The target is a polymerase nucleotidyl transferase domain-containing protein from Archaea, possibly represented here by a single domain.

Target sequence: MKPEDKIYRSYFESKKNSLYFNQIKELSKLSDSSLTNTLNKLLKDNIVTQEKTKSNTFYKLKDKKIFALKFSEIAIQTFNNLNIGVRAPLRNFLRNIPKEIYTIVLFGSTSKKEEQKGSDIDILIISNKKADLTANKKEAEITSKHPLSLFQATIEQFIQNKDDVIIQSRKIGFPIYKEQNFYEVILDEY

Starting minibinder sequence: MTREEFRRKIRGFTPEERKAEVKFYSELLIEILQALRQSDDEEEQKDIWKLYKKVERLKEEVQ

All structures and outcomes described here are computed predictions, and none rests on a binding measurement.

The first candidate carries the swap D47H in the binder's third helix, and it ranks worse than the starting design. D47 forms a salt bridge with the target's K145, whereas with histidine the complex cannot be modelled with confidence. Histidine is bulkier and mostly uncharged at neutral pH, so it is probably a poor partner for a lysine. The starting sequence remains the working design.

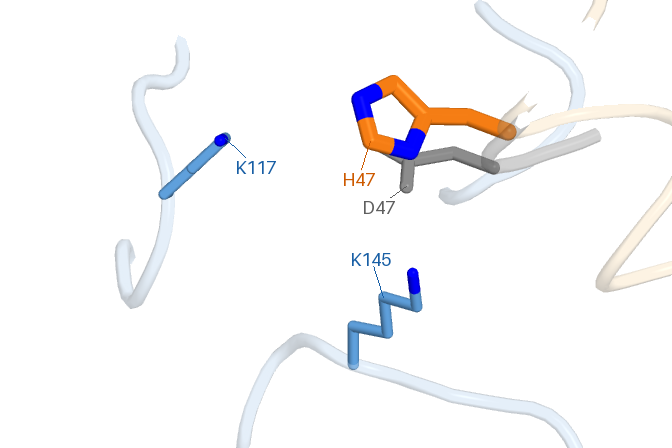
D47H is shown with target residues K117 and K145, with the old side chain in gray, the new one in orange and the target's residues in blue. Only one of the repeated predictions is pictured each time, with dashes for its possible hydrogen bonds; a bond that most other predictions lack is treated as absent in the text.

The swap K19E, in the second helix, is expected to give a much stronger binder. Neither the lysine nor the glutamate makes a lasting contact with the target, so the contacts do not explain the gain. One possibility is that a more negative binder suits a site bearing the target's R87, R91, R95, K138 and K145. K19E enters the working design.

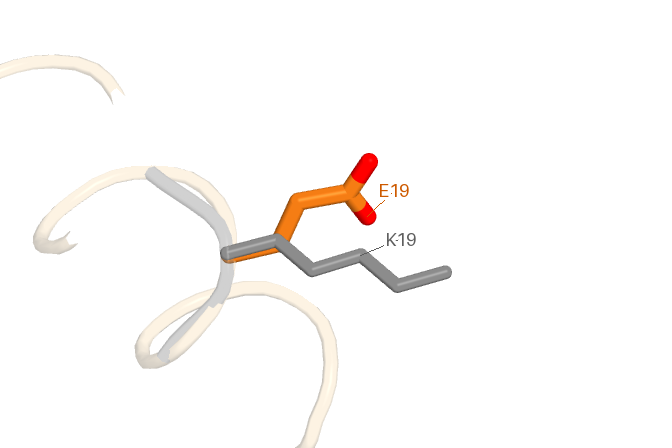
Close-up of K19E, with no target residue near enough to draw.

Two positions along the same helix comes E21T, and its predicted effect is positive. E21 forms a salt bridge with the target's R95, while threonine hydrogen-bonds to that arginine and also rests against it. An arginine offers a hydrocarbon stem as well as a charged tip, and a short side chain with both a hydroxyl and a methyl group may make good use of both. The working design now carries K19E and E21T.

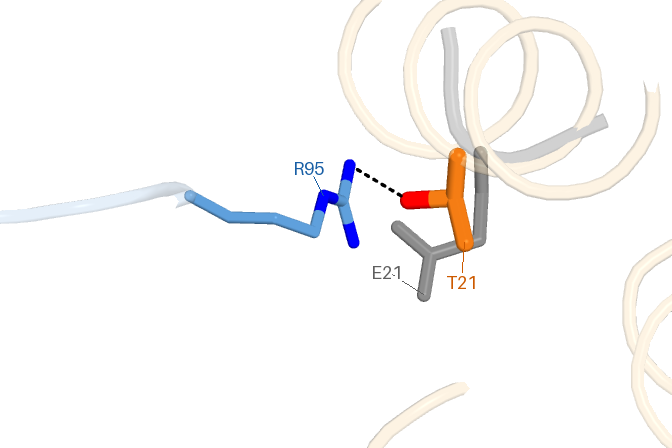
E21T is drawn beside the target's R95.

With R3F, in the first helix, the candidate ranks far worse. R3 has no steady partner on the target, and the phenylalanine variant yields no reliable binding arrangement. The swap trades a charged side chain for a hydrophobic ring, but no lost contact accounts for the result. R3 is retained.

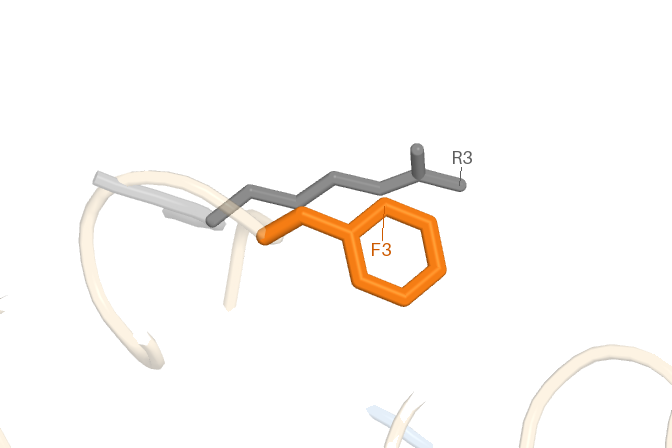
R3F is overlaid on the earlier design's pose, with no target residue in close range.

A35V, in the second helix, is predicted to be very harmful. A35 lies against the target's I84, as do the binder's I32 and I48. Valine makes no stable contact, and the binder adopts a different pose. Its two extra methyl groups branch close to the backbone, so a likely reading is that this hydrophobic spot has room for alanine and little more. The swap is discarded.

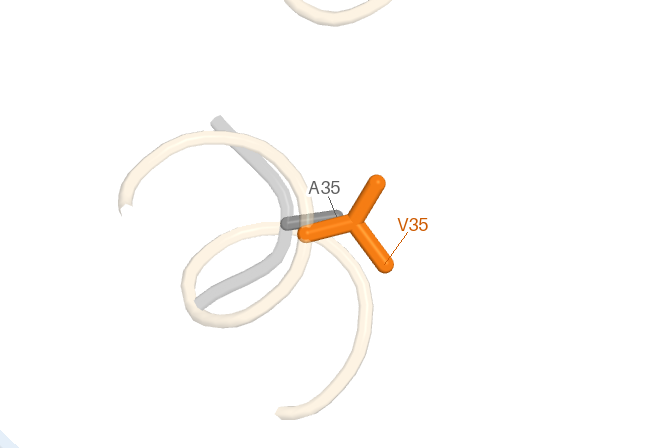
A35V is shown with the old binder laid onto the new pose and no target residue nearby.

The next candidate combines T21S and E31D, both in the second helix, and is expected to be a far weaker binder. Before the swaps, T21 engages the target's R95, while E31 forms salt bridges with R87 and R91 and leans on R91. Afterwards the pose shifts, and neither S21 nor D31 holds a contact. Serine lacks threonine's methyl group and aspartate is a methylene shorter than glutamate, so either could weaken the fit, and this candidate cannot separate them. Neither swap is kept.

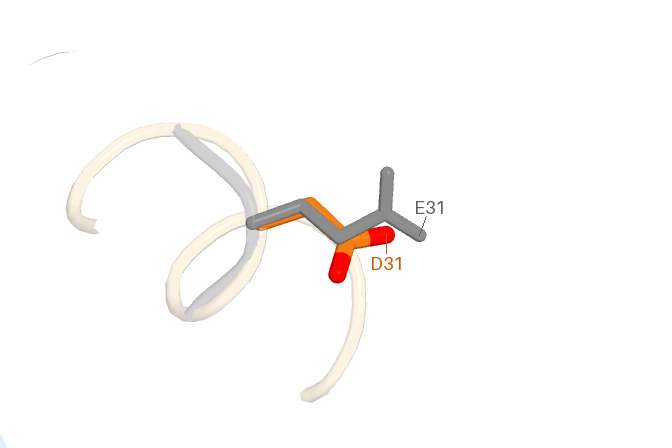
The E31D swap appears with the old binder superposed on the new pose, without neighbouring target residues.

For E31H alone, the predicted effect is strongly negative. Where glutamate pairs with the target's R87 and R91, histidine leaves the binder without a trustworthy pose. A largely neutral ring cannot offer two arginines the attraction that a carboxylate does, which plausibly explains the loss. E31 stays in the working design.

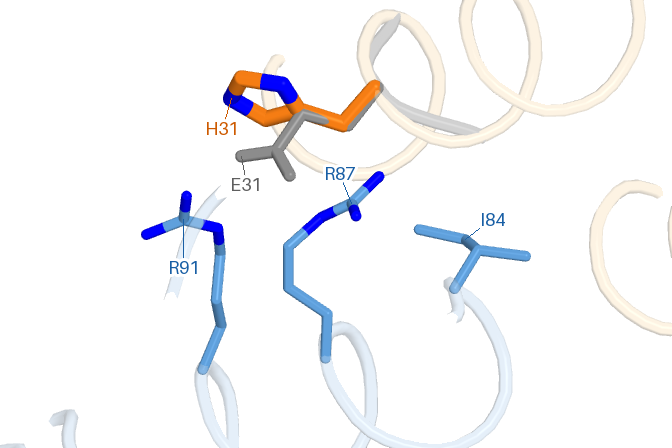
E31H is placed on the earlier design's pose among the target's I84, R87 and R91.

M1R, at the binder's N-terminus, is predicted to be harmless, with no real gain either. M1 touches the target's K138 and I142, and arginine gives up those contacts. The hydrogen bond from the binder's K54 to the backbone of I142 also disappears. In exchange, the binder's T2 settles against K138 and I142, and its R3 against I142. The terminus seems able to cover this patch in more than one way. The working design keeps M1.

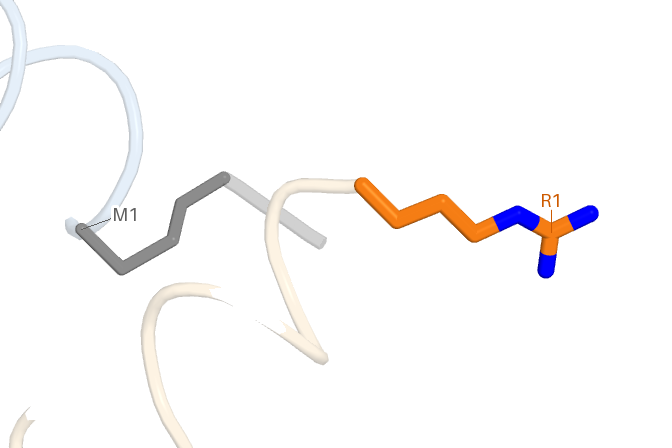
M1R is seen with the old binder fitted onto the new pose and no target residue close enough to include.

The F24W candidate, altered in the second helix, ranks far worse. F24 sits against the target's R91, N92 and R95, where a flat ring can lie along the arginine side chains. With tryptophan, no dependable complex emerges. The side chain is still aromatic, so the trouble is probably the size or shape of its double ring. Phenylalanine is retained.

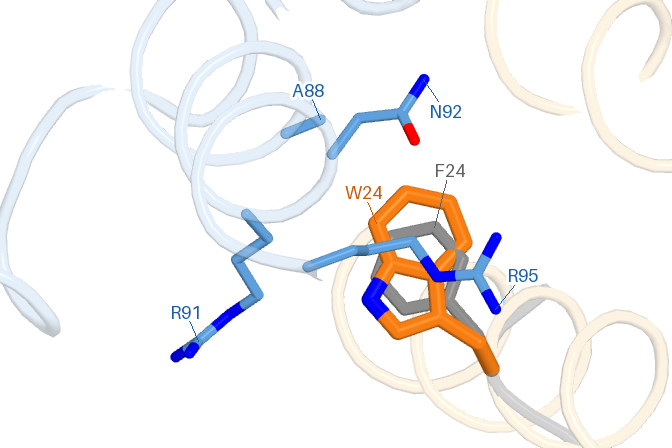
F24W is overlaid on the earlier design's pose next to the target's A88, R91, N92 and R95.

Made on its own, E31D is predicted to be very harmful. Glutamate's salt bridges to the target's R87 and R91 give way to a complex whose geometry is uncertain. This swap is therefore sufficient for a loss like that seen alongside T21S, and the effect of serine remains unknown. Since aspartate keeps the charge and still fares badly, position 31 appears to need reach as well. The working design is unchanged.

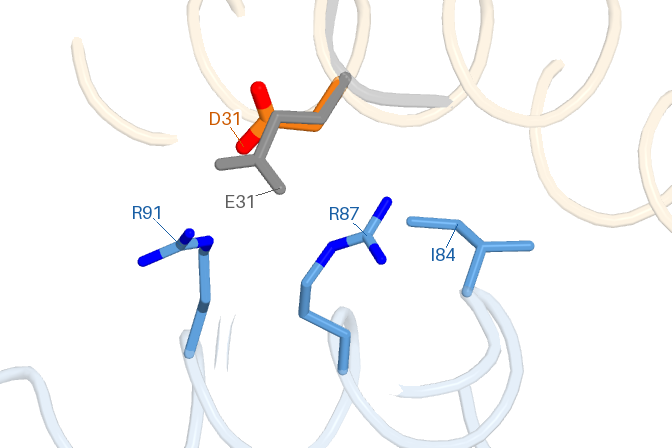
E31D is set on the earlier design's pose with the target's I84, R87 and R91.

Together, L33E in the second helix and K50E in the third are expected to make a stronger binder. Position 33 has no persistent target contact with either side chain. K50 has none in the working design, although in the starting model it lies near the like charge of the target's K145. E50 forms a salt bridge with that lysine, joining the binder's D47. The new bridge is an attractive explanation, but L33E also adds negative charge, and neither swap is tested alone. Both join K19E and E21T in the working design.

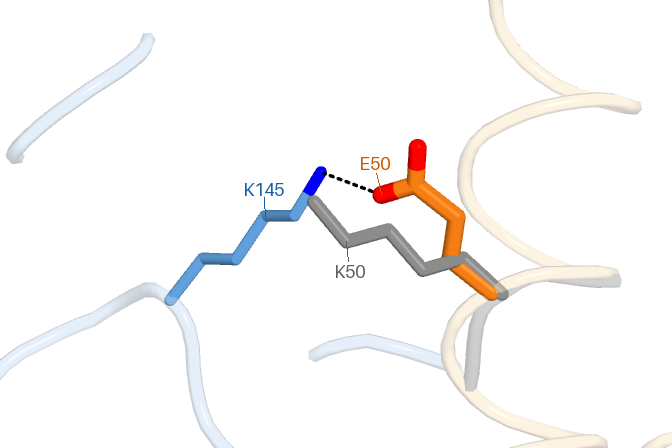
The K50E swap is drawn with the target's K145.

A candidate pairing I10A in the first helix with E61D in the third ranks about the same. Neither position holds on to the target before or after. Elsewhere, the binder's F6 comes against the target's E139, Y25 hydrogen-bonds to it, and E31 adds packing on R87. Meanwhile M1 leaves E139, and K54 loses its hydrogen bond to the target's I142. These rearrangements bring no net benefit, and the pair is not carried forward.

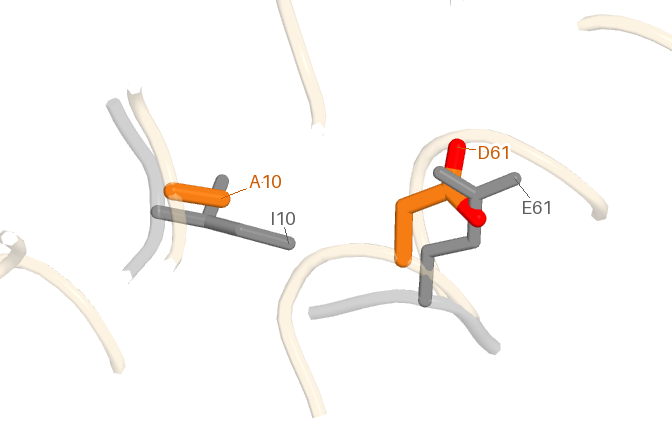
I10A and E61D are shown, with no target residue within drawing distance.

R8E, in the first helix, has essentially no predicted effect. Neither side chain engages the target, and the only change in contacts is that the binder's M1 parts from the target's E139. This is the same kind of charge reversal as K19E, so making the binder more negative is evidently not a general recipe, and location seems to matter. R8 remains.

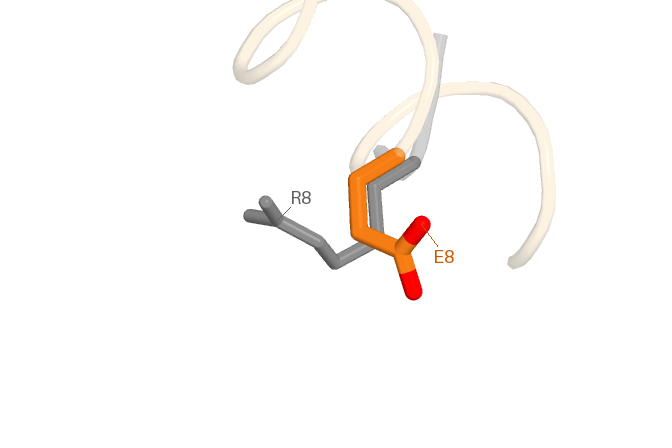
Close-up of R8E, without any target residue in its vicinity.

The opposite reversal, D40K, is predicted to be harmless. Position 40 lies in the loop between the second and third helices, and neither aspartate nor lysine finds a regular partner on the target. Its charge appears to matter little, and the working design keeps D40.

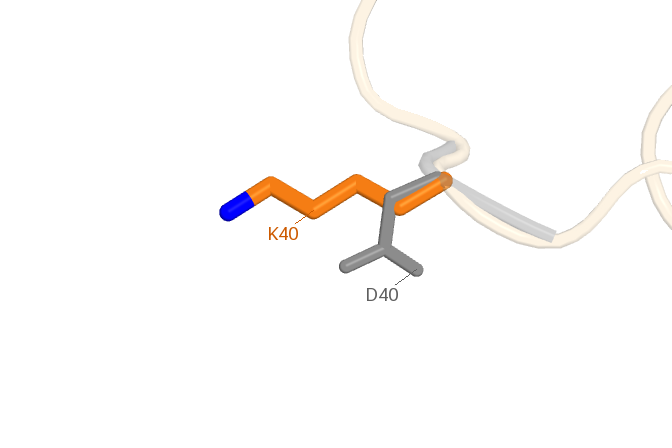
D40K is pictured with no target residue close by.

With F24L, the design is expected to be a much weaker binder. Leucine still meets the target's R91 and R95 but loses phenylalanine's contact with N92. The binder's E31 also stops packing against R91, and a new salt bridge from its E27 to R91 does not make up the difference. Taken with F24W, this suggests that hydrophobicity alone is insufficient and that the site fits a single flat ring. F24 stays.

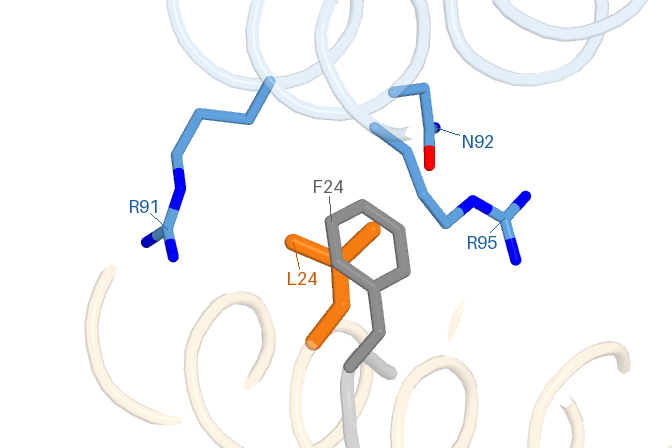
F24L is shown against the target's R91, N92 and R95.

R3F is tried again, now in a working design containing L33E and K50E, and it ranks about the same as that design. Arginine has no stable contact, while phenylalanine rests on the target's I142. The binder's F6 and Y25 pick up contacts with the target's E139, and E31 packs against R87, but K54 loses its hydrogen bond to I142. The contrast with the earlier large loss may mean that the newer background is more tolerant, or may reflect variability in the predictions. The swap helps in neither setting and is left out.

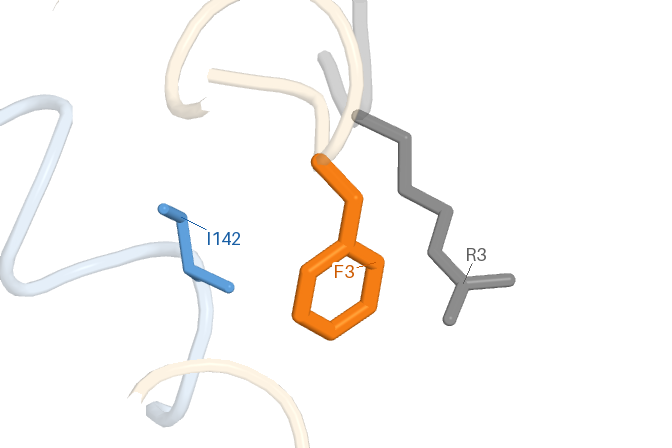
R3F is drawn alongside the target's I142.

F13Y, in the loop after the first helix, leaves the ranking practically unchanged. Phenylalanine makes no sustained target contact, and tyrosine only grazes the target's E139. The added hydroxyl could in principle hydrogen-bond to a carboxylate, but no such bond appears. The working design retains F13.

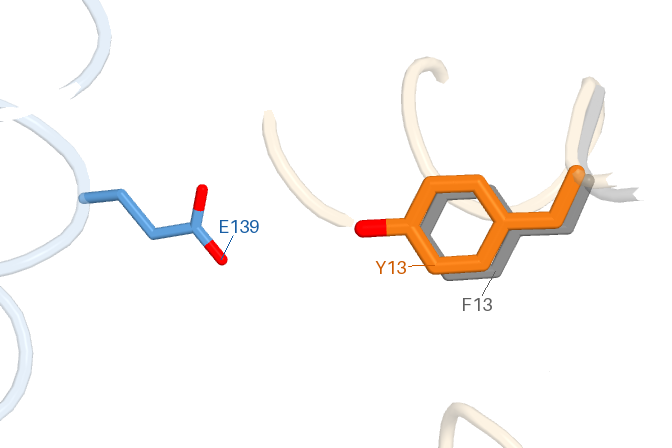
F13Y appears near the target's E139.

For F6E, in the first helix, the predicted effect is strongly negative. F6 only brushes the target's I142, and glutamate makes no lasting contact. The binder's M1 also loses its contacts with the target's K138, E139 and I142, and unlike in M1R, no neighbours take over. F6 may support the first helix and position the terminus, a role that a charged side chain would fill poorly, especially around the target's acidic E139. The swap is rejected.

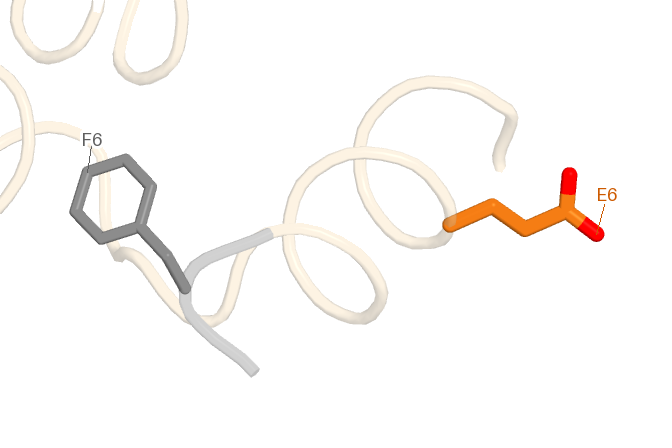
F6E is viewed with the old binder aligned to the new pose and no target residue in range.

The best design overall carries K19E, E21T, L33E and K50E. It ranks far better than the starting design, and its interface is predicted with confidence.

Final minibinder sequence: MTREEFRRKIRGFTPEEREATVKFYSELLIEIEQALRQSDDEEEQKDIWELYKKVERLKEEVQ

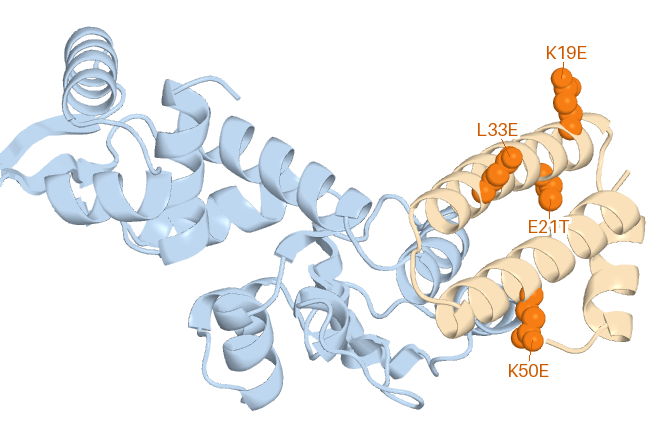
The whole final complex is shown with the target in pale blue, the binder in pale orange and the side chains that differ from the start as orange spheres.

Against this target, the predictions favor a second helix closely fitted to the arginine-rich surface. Binder position 31 calls for glutamate, with the charge and length to reach the target's R87 and R91. Position 24 calls for phenylalanine against R91, N92 and R95, and position 21 does better with threonine than glutamate at R95. A small alanine at 35 suits the target's I84. The binder's I32, I48 and L51 also surround I84, and its L28 covers A88 and R91, although these positions are not varied.

On the third helix, the predictions favor acidic side chains facing the target's K145: D47 and probably E50, whose benefit is seen only together with E33. The binder's K9 pairs with the target's E139, while M1, K54 and L58 meet I142, though the contacts of M1 and K54 can be traded for others. F6 and E19 are favored despite little or no direct contact. The swaps to avoid are those that shorten or neutralize E31, enlarge A35, replace F24 with leucine or tryptophan, put histidine at 47, or put glutamate in place of F6.